Engineer: The site on this target is mostly nonpolar strand and loop surface, but charged side chains are scattered around it. A binder has to cover the greasy part without burying charge, and still answer the charges at the rim. The target is a TonB C-terminal domain-containing protein from Caulobacter, and the binder is a nanobody. Where do we start?

Analyst: With the two chains. Every structure and every outcome we discuss is a computer prediction, not a measurement. Residues are numbered sequentially along each chain, not by an antibody scheme.

Target sequence: MLGLAIAAISGACNAAETARAVKPSEWRARPSGDMASRYYPDRAQRMEVGGQAVVDCRIGPEGKLEDCKVLSESPAEYGFGEAAIRLTKFMELAPPSEKDKRKGRMRRIIPVGFAVPRS
Starting nanobody: QVQLQESGGGLVQPGGSLRLSCAASGSIANAAMLGWYRQPPGKQREWVATIAILDIPNYADSVKGRFAISRDNAKNTVYLQMNDLKPEDTAVYYCNAEVNFRQSWGQGTQVTVSS

In silico complex, binder last:
């Protein structure tokens, strides 16, 4: 059992794709305010709690987001991470640039801010 | 619905520094993005800097190394420190915040860098 294969697999995963913060110029489509309100976590809305989440998604070939993971949410246990993941279906970014592709930067860190919907 | 007001603009010589402030009337603690944009004379508004929820800053190439964005949630304020100013930095600078995917903009503050 030599560690060569393990090290190569780990290195390939890191070298294959990395993430960077999304730039404002990359947005092609955002969820509407109505969608943000529709997907607001029920408990957070009842308790009048705002929050935030950060997700890490891969950019697909047409700018659709895929393989999204929650990096953080605050406050915890209100469902903001899950809500952010569900909202990624309504997001579209510019496809990765050739520079990004050369550097393996195929993933984006996307912050999502939640303010209690007004009724 | 966050209302934003910029201040700190003015006239400065090339190589000089200015610090812009953006006061918010609502909490910015949960803003996904806080940022600065500028509109040079006769040009479209362009991105300058953003700071995300985790205080990770990002900059346009033209200002990288010269400008620094920061925020103070206790004061509900975002800042732009501008160093080594050049005539091409002359513009109206706008503060921007995004919450619930809605953009809020300030009224702008004029920065003039004169030779």

Engineer: The first step makes two changes in the nanobody's CDR3, V99->W and N100->G. What were those residues doing?

Analyst: V99 rests against target A115. N100 shares a backbone-to-backbone hydrogen bond with target G113, touches F114 and A115, and its side chain hydrogen-bonds to the backbone of A115. The pair is predicted to be strongly deleterious, so the working design stays as it was. No reliable pose emerges. Glycine has no side chain to replace asparagine's contacts, which may contribute, but the two changes can't be separated.

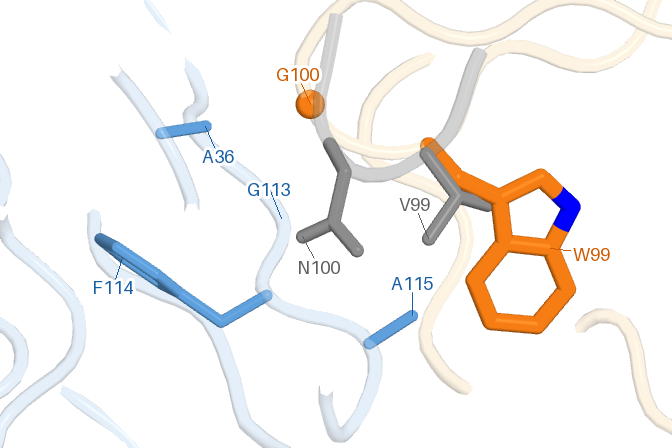
Close-up of V99->W and N100->G, with the old side chains gray, the new ones orange, and target residues A36, G113, F114 and A115 blue. Only one of the repeated predictions is pictured each time, with dashes for its possible hydrogen bonds; the text counts only contacts that most of the models share.

Engineer: Next is a single change in CDR1, N30->Y.

Analyst: N30 sits against target G51, on a strand. This change is predicted to be neutral, and the working design is kept. Y30 touches both G50 and G51, while T50 in CDR2 loses its contact with target P24. The larger aromatic ring gains a little surface here, and the loss elsewhere may offset it.

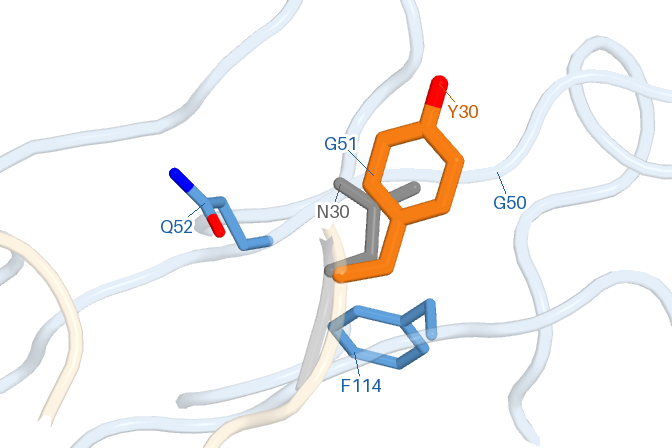
Close-up of N30->Y beside target residues G50, G51, Q52 and F114.

Engineer: Back to CDR3 with E98->W and N100->F together.

Analyst: E98 forms a salt bridge with target R30, and N100 has the G113, F114 and A115 contacts already described. Together the changes are predicted to be strongly deleterious, and the working design doesn't move. The model finds no dependable placement. Tryptophan carries no charge to pair with R30, a likely part of the cost, though the share due to N100->F is unknown.

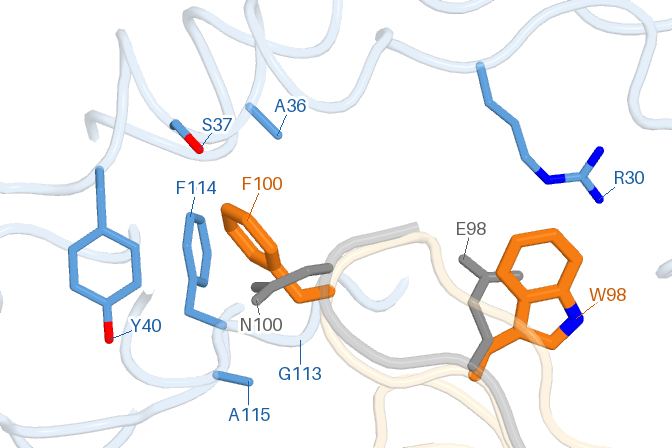
Close-up of E98->W and N100->F, with target residues R30, A36, S37, Y40, G113, F114 and A115.

Engineer: What about N30->R in CDR1 with F101->P in CDR3?

Analyst: N30 touches G51. F101 covers more ground, reaching target R30, P31, M91 and V112. The prediction is strongly deleterious, and neither change is carried forward. Again there is no pose to trust. Proline is smaller than phenylalanine and lacks its aromatic ring, so it probably can't fill the same space. N30->R may matter too.

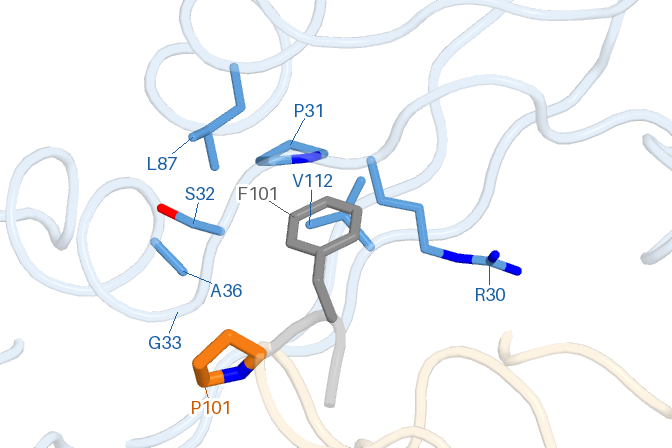
F101->P laid onto the earlier design's pose, near target residues R30, P31, S32, G33, A36, L87 and V112.

Engineer: The next step pairs L54->I in CDR2 with V99->P in CDR3.

Analyst: L54 rests on target V54, in a strand, and V99 on A115. This pair, too, is predicted to be strongly deleterious, and the working design is unchanged. The pose is lost. Isoleucine is close to leucine in size and greasiness, so V99->P looks the likelier culprit, but this step can't prove it.

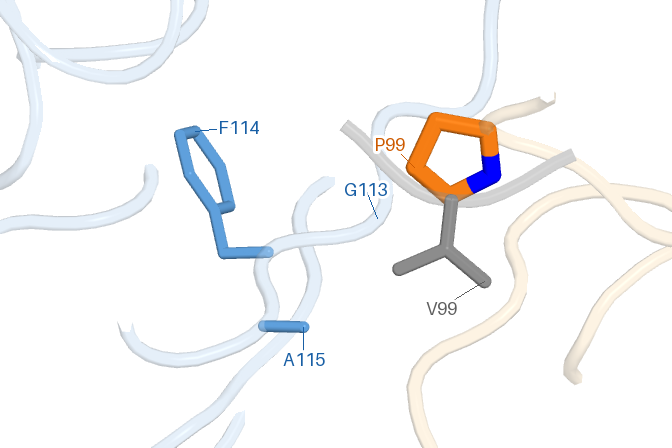
V99->P laid onto the earlier design's pose, near target residues G113, F114 and A115.

Engineer: Now M33->K in CDR1 with R102->H in CDR3.

Analyst: M33 sits against target P111, while R102 only grazes G33. The two changes are predicted to be strongly deleterious and are dropped. No convincing complex forms. Lysine would put a positive charge where a nonpolar side chain met a proline, a plausible cause, although the histidine came with it.

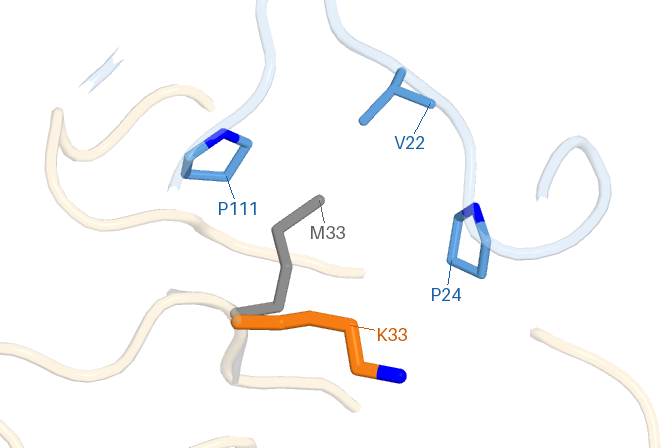
M33->K laid onto the earlier design's pose, near target residues V22, P24 and P111.

Engineer: And F101->V with R102->S, both in CDR3?

Analyst: F101 touches R30, P31, M91 and V112, and R102 grazes G33. The pair is predicted to be deleterious, less severely than the previous one, and the working design stands. The pose can't be relied on. Valine is nonpolar but much smaller than phenylalanine, so it may leave part of this surface uncovered. The contribution of R102->S is unresolved.

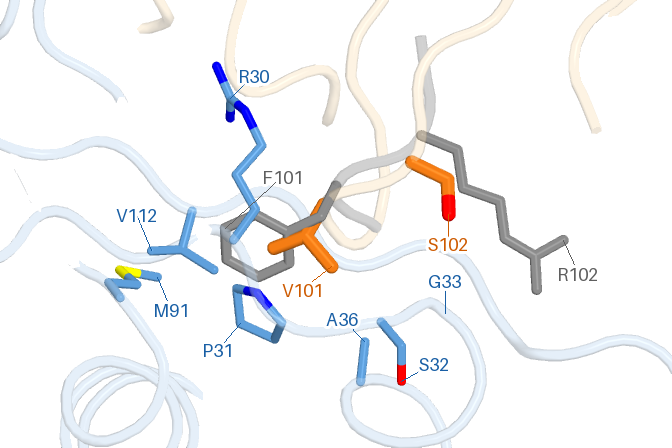
Close-up of F101->V and R102->S, with target residues R30, P31, S32, G33, A36, M91 and V112.

Engineer: This step places two aspartates, A32->D in CDR1 and F101->D in CDR3.

Analyst: A32 lies against target P111 and V112, and F101 shares V112 while also reaching R30, P31 and M91. The outcome is predicted to be strongly deleterious, so both original residues remain. No pose holds up. Negative charges would replace nonpolar groups facing mostly nonpolar surface, which probably costs more than any attraction to R30 returns.

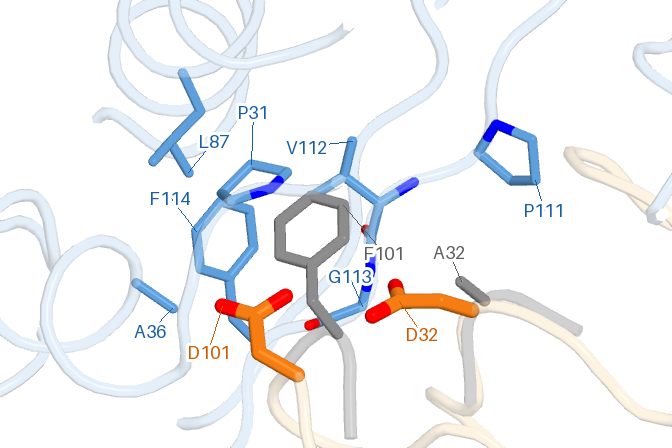
A32->D and F101->D laid onto the earlier design's pose, near target residues P31, A36, L87, P111, V112, G113 and F114.

Engineer: Next come I53->V in CDR2 and N100->M in CDR3.

Analyst: I53 touches target Q52 and P111. N100 has its backbone bond to G113, its contacts with F114 and A115, and the side-chain bond to A115's backbone. The pair is predicted to be beneficial, and both changes enter the working design. M100 keeps the G113 bond and now reaches A36, S37 and Y40 as well as F114 and A115. V53 adds V54, and F101 adds A36. The long nonpolar methionine likely helps, but I53->V can't be excluded.

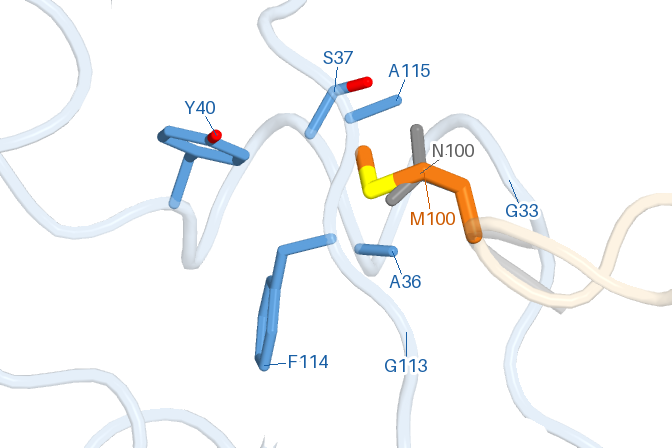
Close-up of N100->M with target residues G33, A36, S37, Y40, G113, F114 and A115.

Engineer: From there, N30->Q in CDR1 and V99->K in CDR3.

Analyst: N30 touches G51 and V99 touches A115. The pair is predicted to be strongly deleterious, and the working design keeps N30 and V99. Here a pose does exist. Q30 moves to G50, and K99 still touches A115. Contacts this similar don't explain so large a drop, though a charged lysine beside nonpolar neighbors is a reasonable suspect.

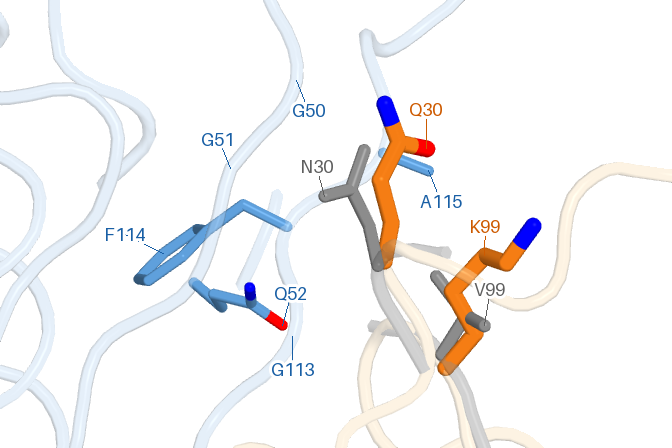
Close-up of N30->Q and V99->K with target residues G50, G51, Q52, G113, F114 and A115.

Engineer: F101->Y comes alone, adding just a hydroxyl to the ring.

Analyst: In the working design, F101 touches P31, A36, M91 and V112. This single change is predicted to be strongly deleterious and isn't kept. Y101 touches only R30 and P31. N30 and A32 lose their contacts with G51 and P111, while N58's side chain gains a hydrogen bond to the backbone of V22. The polar hydroxyl probably suits this nonpolar pocket poorly.

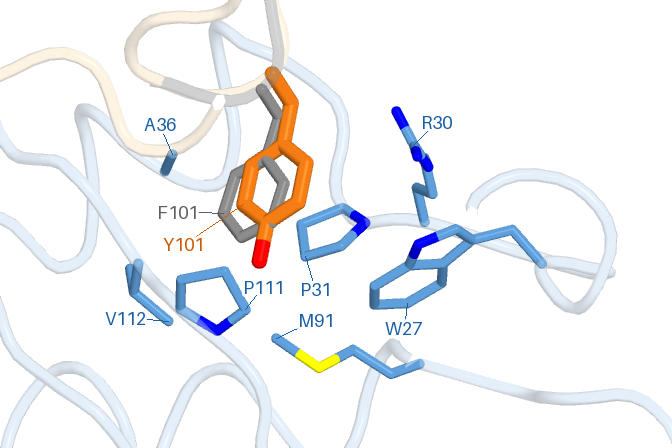
Close-up of F101->Y with target residues W27, R30, P31, A36, M91, P111 and V112.

Engineer: Now A31->Q in CDR1 with M100->D in CDR3.

Analyst: A31 has no lasting contact with the target. M100 touches A36, S37, Y40, F114 and A115 and holds the backbone bond to G113. The pair is predicted to be strongly deleterious, so M100 stays. D100 keeps the G113 bond and gains a side-chain bond to A115's backbone, but loses S37 and Y40. Q31 reaches G50. A charge replacing a nonpolar side chain is the probable problem, with A31->Q a lesser unknown.

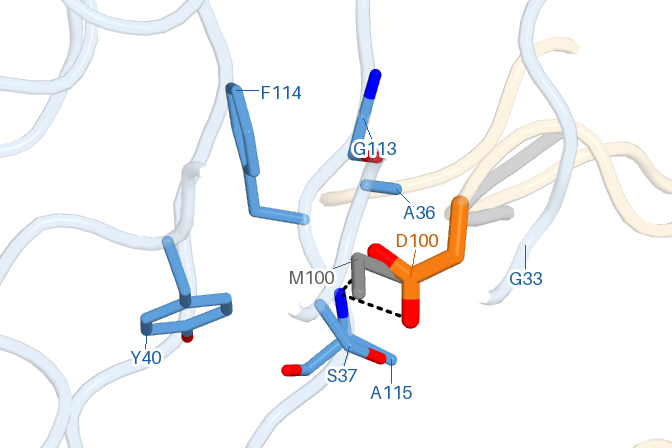
Close-up of M100->D with target residues G33, A36, S37, Y40, G113, F114 and A115.

Engineer: A single change follows, V99->L in CDR3.

Analyst: V99 touches only A115. The change is predicted to be beneficial and is carried forward. L99 reaches G113 and F114 as well as A115. Because it comes alone, the gain belongs to this change, and one more carbon of nonpolar side chain is the likely reason.

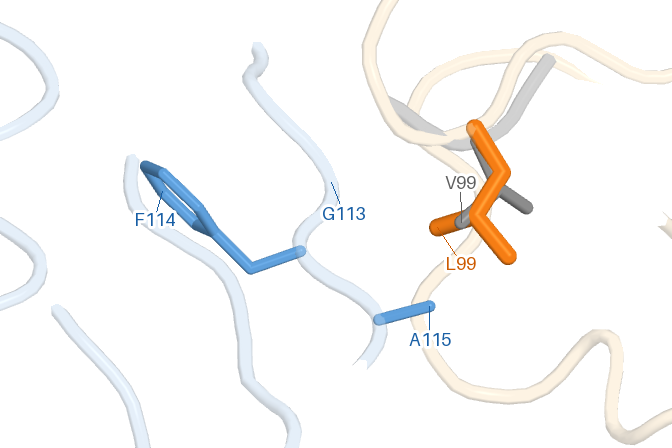
Close-up of V99->L with target residues G113, F114 and A115.

Engineer: What of A29->G in CDR1 and T50->P in CDR2?

Analyst: Both sit at the margin, A29 grazing target Q52 and T50 grazing P24. The pair is predicted to be deleterious, and the working design keeps both residues. G29 loses its slight contact, P50 still grazes P24, and F101 gains L87. These contacts don't account for the result.

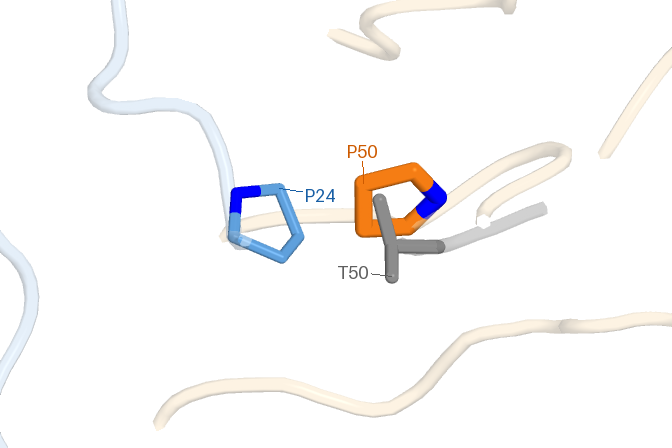
Close-up of T50->P with target residue P24.

Engineer: R102->P in CDR3 is next, on its own.

Analyst: In the working design, R102 rests on G33 and forms a salt bridge with target D34. Its replacement is predicted to be strongly deleterious, so R102 remains. The complex has no credible pose. Proline has no charge to offer D34, which probably explains at least part of the loss.

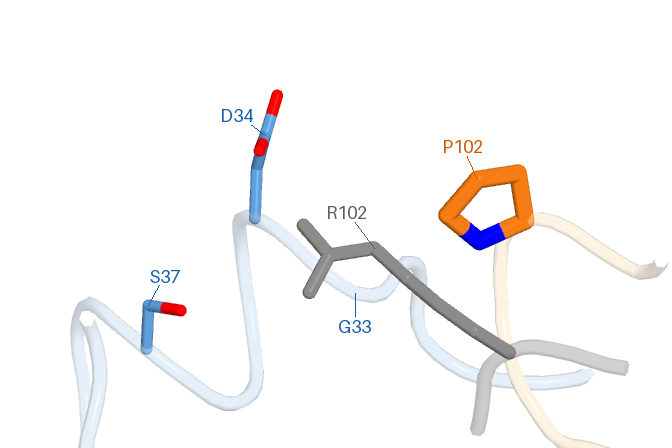
R102->P laid onto the earlier design's pose, near target residues G33, D34 and S37.

Engineer: Then A29->K in CDR1 with N58->D in CDR2.

Analyst: A29 grazes Q52, and N58 grazes target K23. The pair is predicted to be beneficial, and both changes join the working design. D58 forms a salt bridge with K23, while K29 still only grazes Q52. The new pairing of opposite charges is the likelier source of the gain, but the step doesn't isolate it.

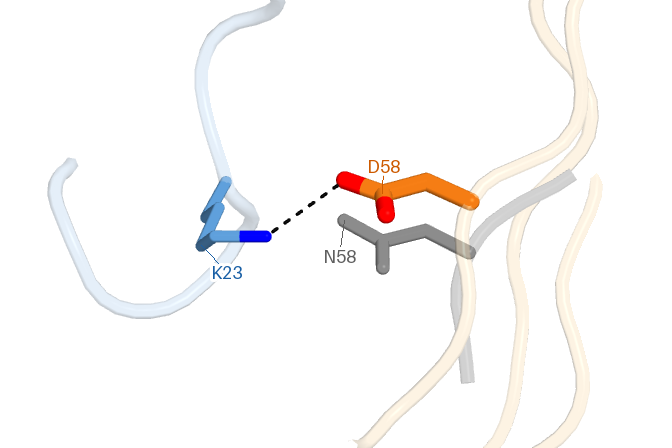
Close-up of N58->D with target residue K23.

Engineer: L99->W and M100->G now go in together.

Analyst: L99 covers G113, F114 and A115. M100 covers A36, S37, Y40, F114 and A115 and bonds to G113 through the backbone. The outcome is predicted to be strongly deleterious, and the working design keeps L99 and M100. No pose can be trusted. Glycine gives up all of methionine's side-chain surface, a likely cost, while tryptophan's effect stays untested alone.

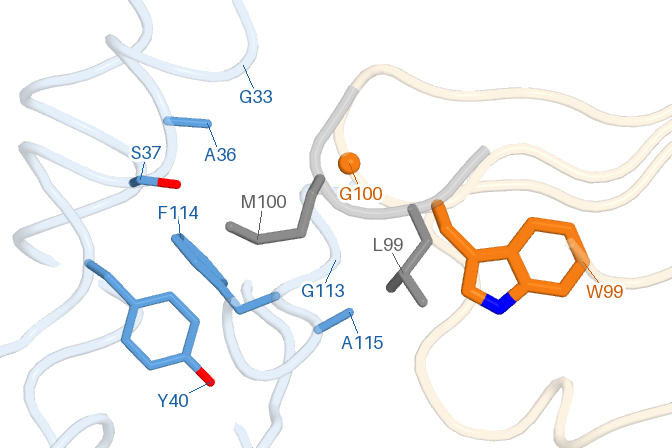
Close-up of L99->W and M100->G with target residues G33, A36, S37, Y40, G113, F114 and A115.

Engineer: And in CDR2, A52->M with L54->I?

Analyst: A52 grazes P111, and L54 touches V54. The pair is predicted to be beneficial, and both changes are adopted. M52 reaches A21, I109 and P111, while I54 keeps the V54 contact. Methionine's larger nonpolar side chain probably accounts for much of the gain, though L54->I could contribute.

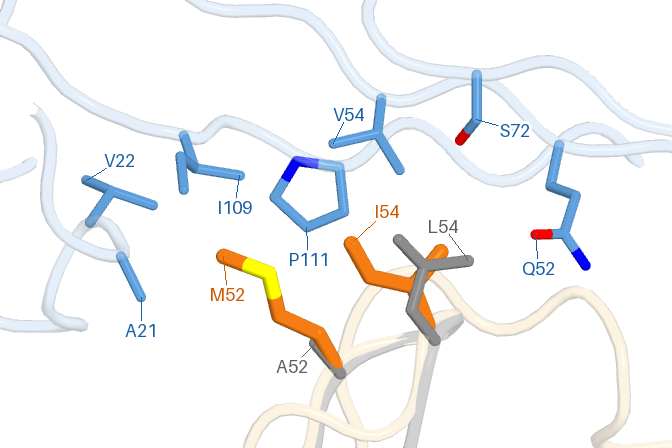
Close-up of A52->M and L54->I with target residues A21, V22, Q52, V54, S72, I109 and P111.

Engineer: That was the last step. Which design is best overall?

Analyst: The working design as it now stands, carrying A29->K, A52->M, I53->V, L54->I, N58->D, V99->L and N100->M. It is predicted to be far better than the start, with a confident modelled interface.

Best design: QVQLQESGGGLVQPGGSLRLSCAASGSIKNAAMLGWYRQPPGKQREWVATIMVIDIPDYADSVKGRFAISRDNAKNTVYLQMNDLKPEDTAVYYCNAELMFRQSWGQGTQVTVSS

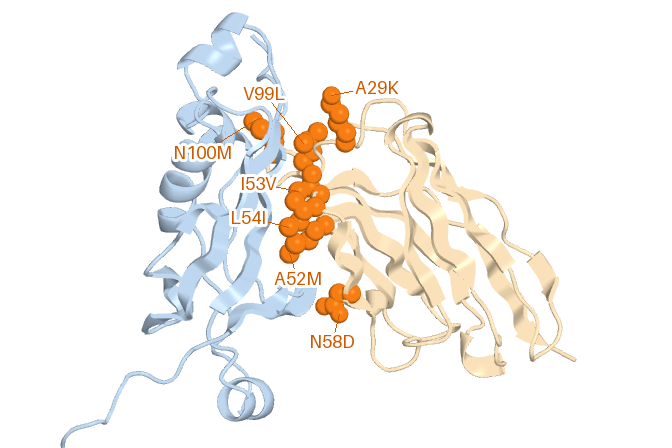
The whole complex, target pale blue and nanobody pale orange, with side chains that differ from the start as orange spheres.

Engineer: So what does this target want from a binder?

Analyst: The predictions favor a nonpolar center with charges paired at its rim. In CDR3, position 99 wants a mid-sized nonpolar side chain: leucine beats valine on its own, while tryptophan, proline and lysine appear only in losing pairs. Position 100 favors methionine against A36, Y40 and F114; glycine, phenylalanine and aspartate all fail, though always with a partner. Position 101 wants phenylalanine. Even tyrosine alone fails, and proline, valine and aspartate fare badly in pairs.

Around that center, the predictions favor keeping E98 opposite R30 and R102 opposite D34, and placing D58 opposite K23. The R102->P result is the only one of these tested alone. In CDR2, M52 and a nonpolar residue at 54 suit the strand surface. In CDR1, small A32 and nonpolar M33 look worth keeping, while position 30 tolerates tyrosine.

What to avoid, on these predictions, is charge facing the nonpolar center, lost bulk at 100 or 101, and uncharged replacements at the salt bridges. Whether any of these designs really binds remains unknown.